Design review of a minibinder against a Clostridium DUF4183 domain-containing protein

The starting design is a helical minibinder of 91 residues that lies across the strands of its target, a DUF4183 domain-containing protein from Clostridium. All structures and binding effects described here are computed, not measured.

Starting design: MDPLDELINIIRAYRKSGGDKKLLTKNLDEWAEKNKGKKEEATKNLRAVVQFIKDMARKIDKPEEYKKLLKIIEKFAKKYGMEEAMEDYDN

Target, possibly one domain of the full protein: MSKICNMAMLGDQCDSANIDTNRCCRLFIRKFSFFEGEGAGNCGEDILPRAGNDIGFSIVFGNYGEVPYNPGNNPTVRDRLVVPSGLSLRVEDLSRESGYELYSQELGRALVVGDVLTSGTYNFTVTKGGKNNFIIGPNSVVGISMLFRIL

Predicted structure:
């Protein structure tokens, strides 16, 4: 029972009030990007990225709740990167807490600095200590940043 | 709105304004006040954004604008007791 219920009665009339005692996970995930020429123009306009320029992505996820999230047998966090035809991206940096990696189904291993991603779709799972079904603890925020150079 | 989304919007507004430092400082102060009851998670959200900005500042041709942004954020973090947000991930 997740509610403390109190009901008052007068004859055949009644009224009740409830206090919710549920504690739950409150999951979130966000992705954002920056690129080298963003806002760099004379009036704060963008300078569109081209070969030789850097672009970045960040995945931020977590649990604002008091109850841990257990994904069971499912991957905890998945990510998908599409590299358009005619482009390649070289991994210039990966910034994350120790033990977190981006495992690529296409590469069959974790992404590392220096990897070149040719055109195509890359399906990542985040792993923690080598496991893709890690628990997201309460009051947790995890960031993983990827920096690429357009080739 | 999610605190991380609000923070991202604040950074984007600063960049779109051509680097309006007064706008950035005002919006960060308001964000900190909104999140004062949840400072630990707000600090972790800020840390994720700071790390991304540091990566860009380290790797791109014109890092000065990102370095200016980081200096403002560092002052903000000190003001609100969120200094941990400026710490690098240990990779």
């Amino acid at each position: 029972m997740s509610k403390i219920c109190n009901m008052a009665m007068l004859g055949d009339q009644c009224d009740s009030a409830n206090i919710d005692t549920n504690r739950c996970c409150r999951l979130f995930i966000r992705k954002f990007s920056f690129f080298e020429g963003e806002g760099a123009g004379n009036c704060g306009e963008d300078i569109l990225p081209r070969a030789g320029n850097d672009i970045g992505f960040s995945i931020v996820f977590g649990n604002y709740g008091e109850v841990p999230y257990n994904p069971g047998n499912n991957p905890t966090v998945r990510d998908r990167l599409v590299v358009p035809s005619g482009l390649s991206l070289r991994v210039e940096d990966l910034s994350r807490e120790s033990g977190y990696e981006l495992y690529s189904q296409e590469l069959g291993r974790a992404l590392v600095v220096g990897d070149v991603l040719t055109s195509g779709t890359y399906n990542f799972t985040v792993t923690k200590g080598g496991k893709n079904n890690f628990i997201i603890g309460p009051n947790s925020v995890v960031g993983i940043s990827m920096l690429f150079r357009i080739l | 709105m999610d605190p991380l989304d609000e923070l991202i919007n604040i950074i984007r507004a600063y960049r779109k304004s051509g680097g309006d430092k007064k706008l950035l400082t005002k919006n960060l102060d308001e964000w900190a006040e909104k999140n004062k009851g949840k400072k630990e998670e707000a600090t972790k959200n800020l840390r994720a954004v700071v790390q991304f900005i540091k990566d860009m500042a380290r790797k791109i041709d014109k890092p000065e604008e990102y370095k200016k942004l980081l200096k403002i954020i560092e002052k903000f973090a000190k003001k609100y007791g969120m200094e941990e947000a400026m710490e690098d991930y240990d990779n």

The binder's third helix sets A48, F52 and M56 against a largely nonpolar target surface that includes F32, F34, V60 and L147. The first helix runs past target R30 and F34, and the C-terminal tail rests on target S95 to S98. Each step mutates the template, meaning the best design so far.

The first step is R47K+A48V in the third helix, where R47 forms a salt bridge with target E97 and A48 touches target V60. The result is a predicted loss. The variant has no reliable placement, so contacts cannot show which mutation is responsible.

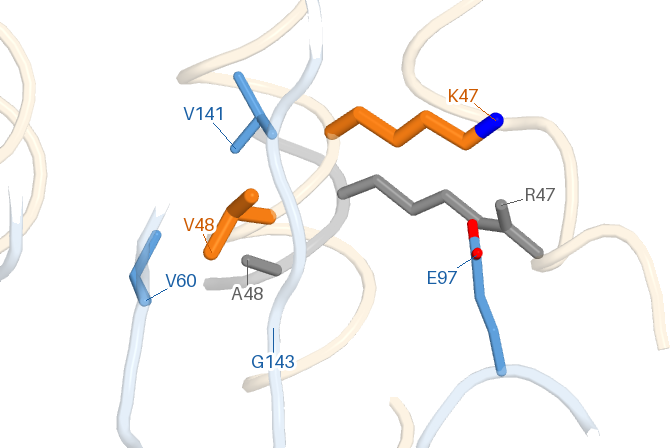
R47K+A48V near target V60 and E97, with old side chains in gray, new ones in orange and target residues in blue. In every panel, a dashed line is a polar contact in that particular model; some don't hold up in repeat predictions, and the text doesn't count them.

E41D shortens a third-helix glutamate that rests against target Y64. Predicted binding is about the same, and the template stays. Aspartate keeps both the charge and the contact, which may explain the indifference.

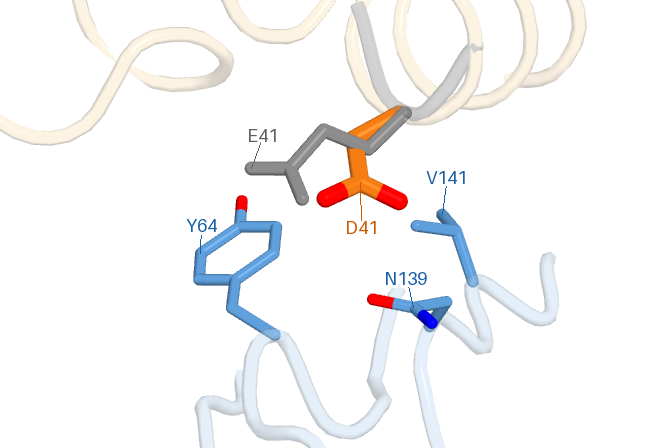
E41D beside target Y64, N139 and V141.

A48L+R58G enlarges the alanine facing target V60 and removes a third-helix arginine paired with target D93. This variant is predicted to bind far more weakly. No dependable pose emerges. Crowding at binder position 48 would fit both valine and leucine, though neither is tested alone.

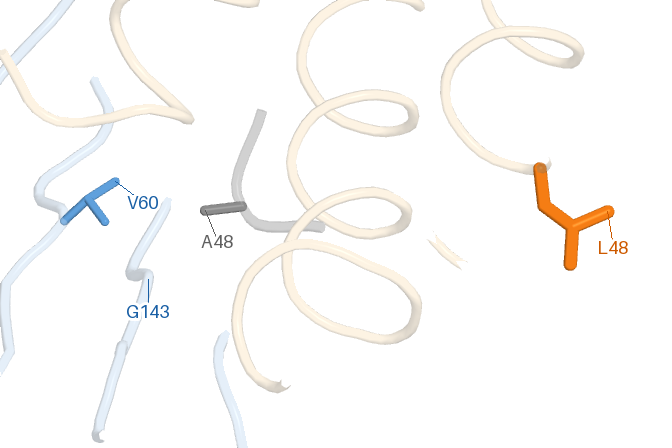
A48L, overlaid on the template's pose, near target V60 and G143.

In D55T+M56F, the old aspartate hydrogen-bonds to target S95 close to the like-charged D93, while the methionine contacts target F34, F35 and L147. The pair is predicted to destabilize the complex greatly. The binder cannot be placed with confidence, leaving the cause open.

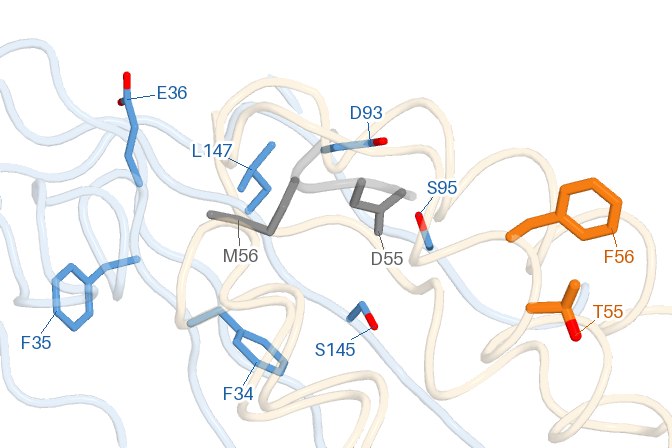
D55T+M56F, overlaid on the template's pose, among target F34, F35, D93, S95 and L147.

E41L replaces the glutamate on target Y64 with a nonpolar side chain. It brings a predicted gain and enters the template. Leucine touches both Y64 and N139 of the target, and probably covers the aromatic ring more favorably than either acid does.

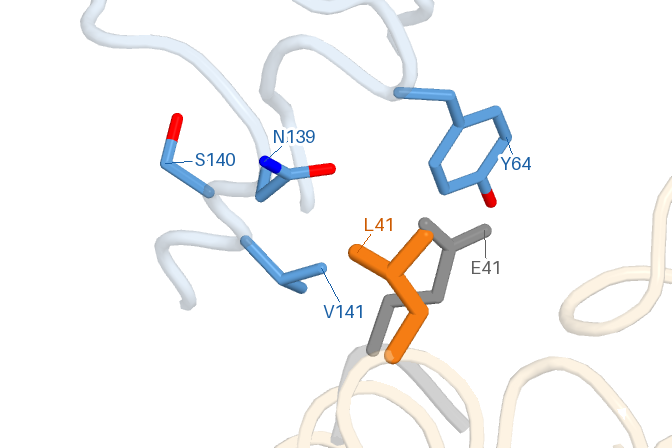
E41L beside target Y64 and N139.

R12K alters a first-helix arginine that hydrogen-bonds to the backbone of target S33 and pairs with target E38. The variant is predicted to bind more tightly and is carried forward. Lysine lies against target F34, as binder R15 and I53 now do. Its slimmer end may allow closer packing around that ring while keeping a positive charge.

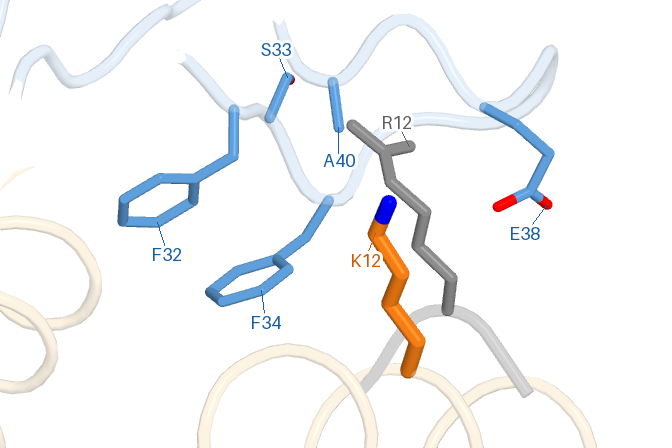
R12K near target S33, F34 and E38.

D55M+I60G changes the aspartate beside target D93 and S95, along with a loop isoleucine touching target D54. Together they are predicted to stabilize the complex, and both are kept. Methionine spreads over target D93, S95, S145, M146 and L147. Glycine makes little contact, but neighboring binder D61 now reaches target D54. Relief of charge repulsion, broader packing and a freer loop could all contribute.

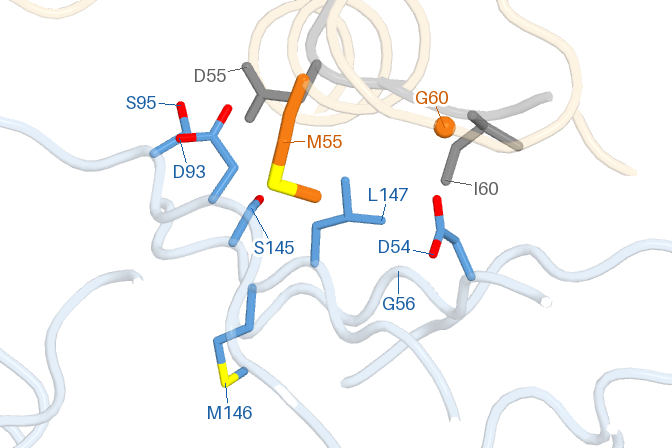
D55M+I60G with target D54, D93, S95 and S145 to L147.

The next step is K44L+D61K. K44, in the third helix, hydrogen-bonds to the backbone of target N139 and touches target V141. D61 bonds to target N53 and the D54 backbone, close to that aspartate's negative charge. The combination is far inferior by the score, and it yields no trustworthy pose to interpret.

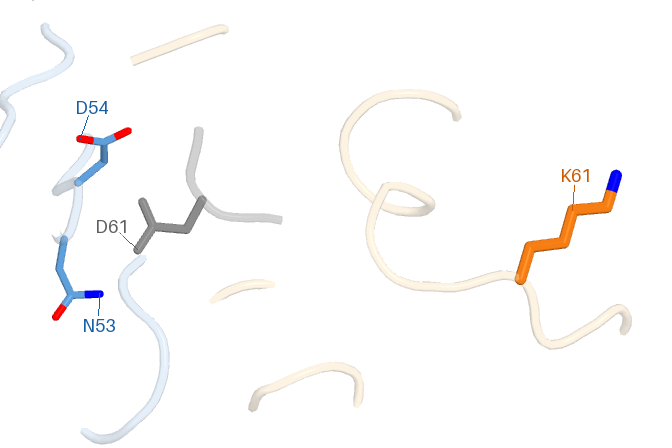
D61K, overlaid on the template's pose, beside target N53 and D54.

D61K alone reverses the same charge beside target N53 and D54. It is predicted to be helpful and joins the template. K61 hydrogen-bonds to the backbone of target G52, bonds through its own backbone to target D54, and touches target R149. Removing an acid from beside another acid is a likely benefit. By comparison, K44L appears responsible for the previous loss, perhaps because leucine cannot supply lysine's hydrogen bond.

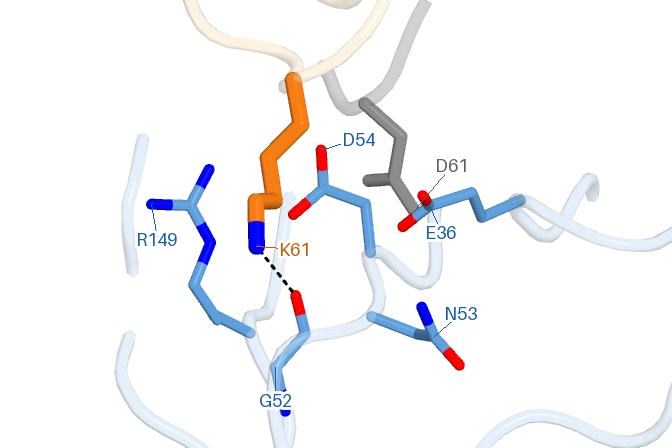
D61K among target G52, N53, D54 and R149.

I11T+R15I changes two first-helix residues resting on target F34, with R15 also bonding to the target's F35 backbone and pairing with E38. The pair is predicted to be harmless but offers no clear gain, so it is not adopted. Isoleucine keeps contact with the ring, which threonine only grazes. A new contact between binder K16 and target E38 may offset some of what is lost.

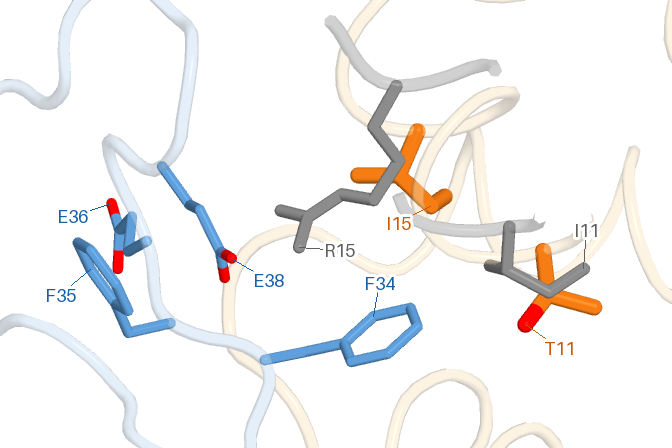
I11T+R15I near target F34, F35 and E38.

Y89Q replaces a tail tyrosine that lies along target S95, R96 and E97 and hydrogen-bonds to the backbone of target G143. A large predicted loss follows. The variant's placement is uncertain, but glutamine probably lacks the surface and reach to anchor the tail in the same way.

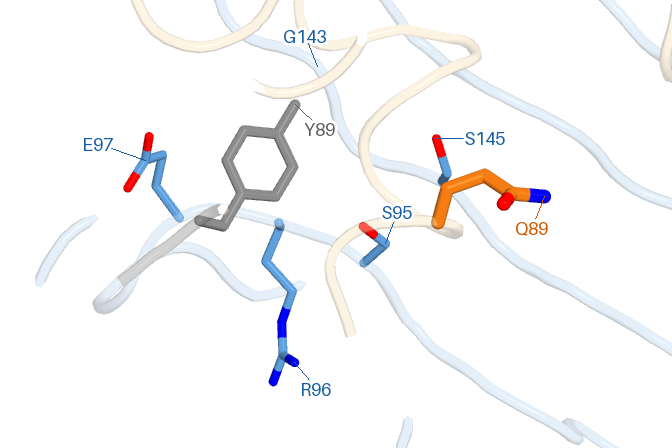
Y89Q, overlaid on the template's pose, near target S95 to E97 and G143.

L4V shortens a first-helix leucine nestled against target F28, R30 and V60. The mutation is predicted to be very harmful. Valine holds no consistent contact, and binder D2 loses its hold on target Y64, suggesting that leucine's length helps seat this end of the binder.

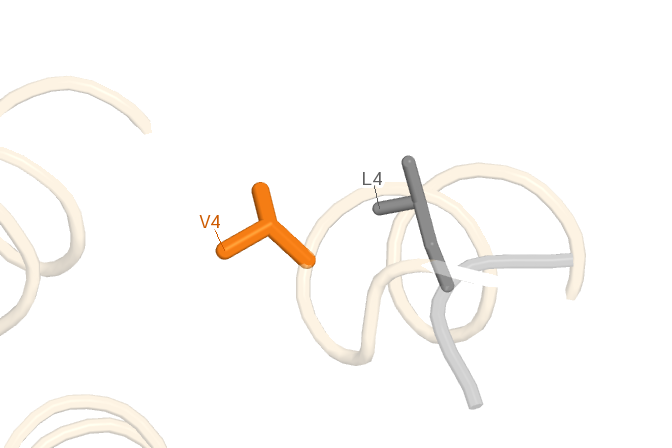
L4V, with the old binder overlaid on the new pose and no target residue near enough to draw.

F52D puts an acid in place of the central ring, which covers target F32, F34, G56, F57 and S58. Predicted binding is far weaker. Aspartate hydrogen-bonds to target S58 but no longer reaches F32 or F57. The new bond seems a poor exchange for aromatic packing, especially with a charge in nonpolar surroundings.

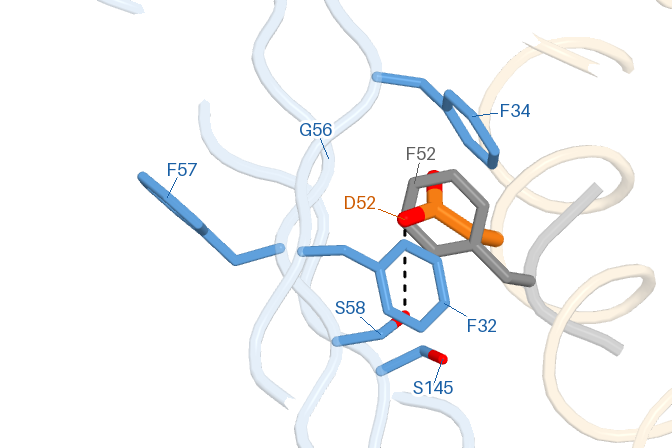
F52D against target F32, F34 and G56 to S58.

N91Y changes the binder's terminal asparagine, which bonds to the backbone of target R96 and touches target S98. This is predicted to destabilize the complex severely. Tyrosine finds no lasting contact, possibly because it is too bulky for that position. Distant binder D2 also loses contacts, for reasons the local change does not explain.

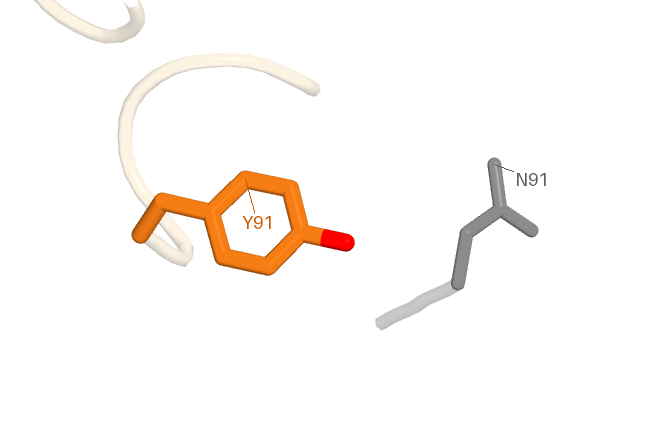
N91Y, with the old binder overlaid on the new pose and no target residue within drawing range.

M55Y substitutes a ring for the methionine spanning target D93, S95 and S145 to L147. By the score, it is far inferior to the template. Tyrosine keeps those contacts and adds hydrogen bonds to the target backbone at L94, S95 and S145. However, binder F52 loses target S58, and binder K59 and K61 lose backbone hydrogen bonds. The rigid ring may fit locally at its neighbors' expense.

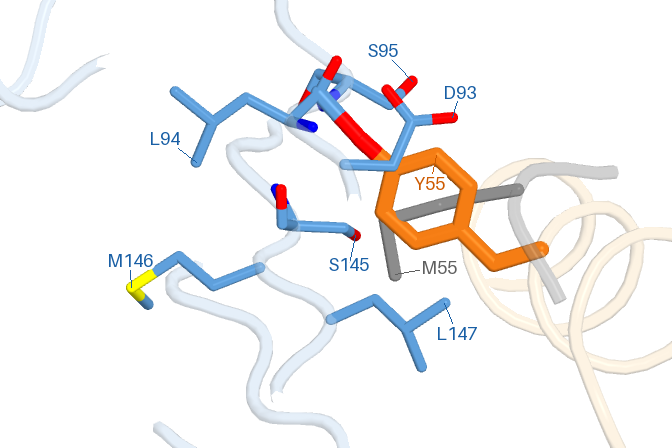
M55Y among target D93 to S95 and S145 to L147.

D5N+F52M neutralizes a first-helix aspartate paired with target R30 and replaces the ring lying on target F32 and F34. The outcome is a large predicted loss, with no credible pose. A need for the ring would agree with F52D, but removing the salt bridge could matter too.

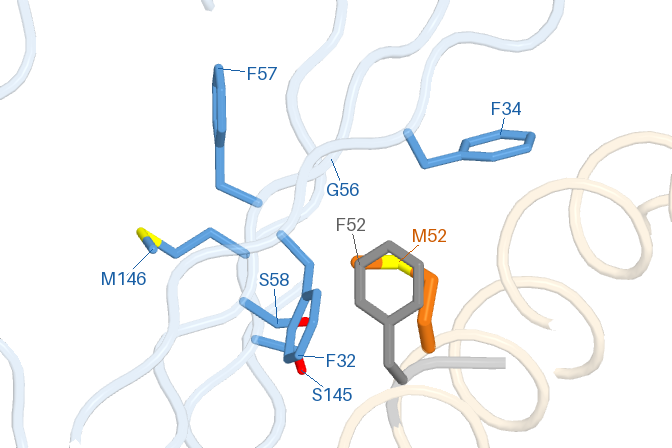
F52M near target F32, F34 and G56 to S58.

The best design carries R12K+E41L+D55M+I60G+D61K. Its interface is modelled with confidence, and it is far superior to the start by the score.

Final design: MDPLDELINIIKAYRKSGGDKKLLTKNLDEWAEKNKGKKELATKNLRAVVQFIKMMARKGKKPEEYKKLLKIIEKFAKKYGMEEAMEDYDN

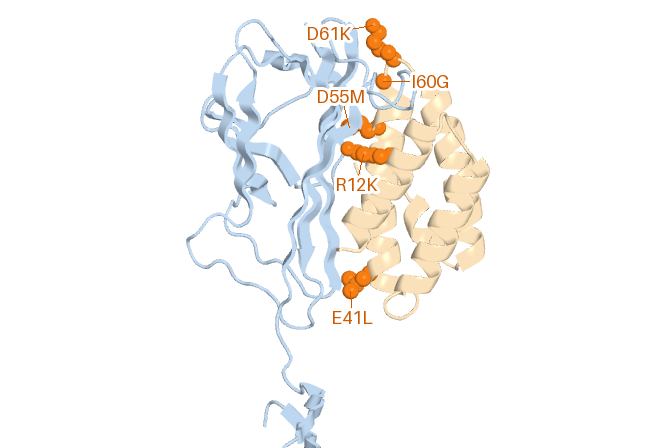
The final complex, with the target in pale blue, the binder in pale orange and the mutated side chains as orange spheres.

The predictions favor a binder that keeps an aromatic F52 over target F32 and F34, a full-length leucine at position 4, and Y89 and N91 holding the tail against the target's loop around R96. They also favor leucine at binder position 41 against target Y64, and lysines at 12, 44 and 61, near target F34, N139 and D54 respectively. A flexible methionine at 55 and glycine at 60 are supported as a pair. Binder D5, R47, A48, M56 and R58 are prudent to keep, although each is changed only in combination.

The computed results argue against placing acids beside target D54 or on the central aromatic patch, and more tentatively against an acid beside target D93 or extra bulk facing target V60. They also disfavor tyrosine at binder positions 55 and 91, and added hydrogen bonds that come at the cost of the central packing.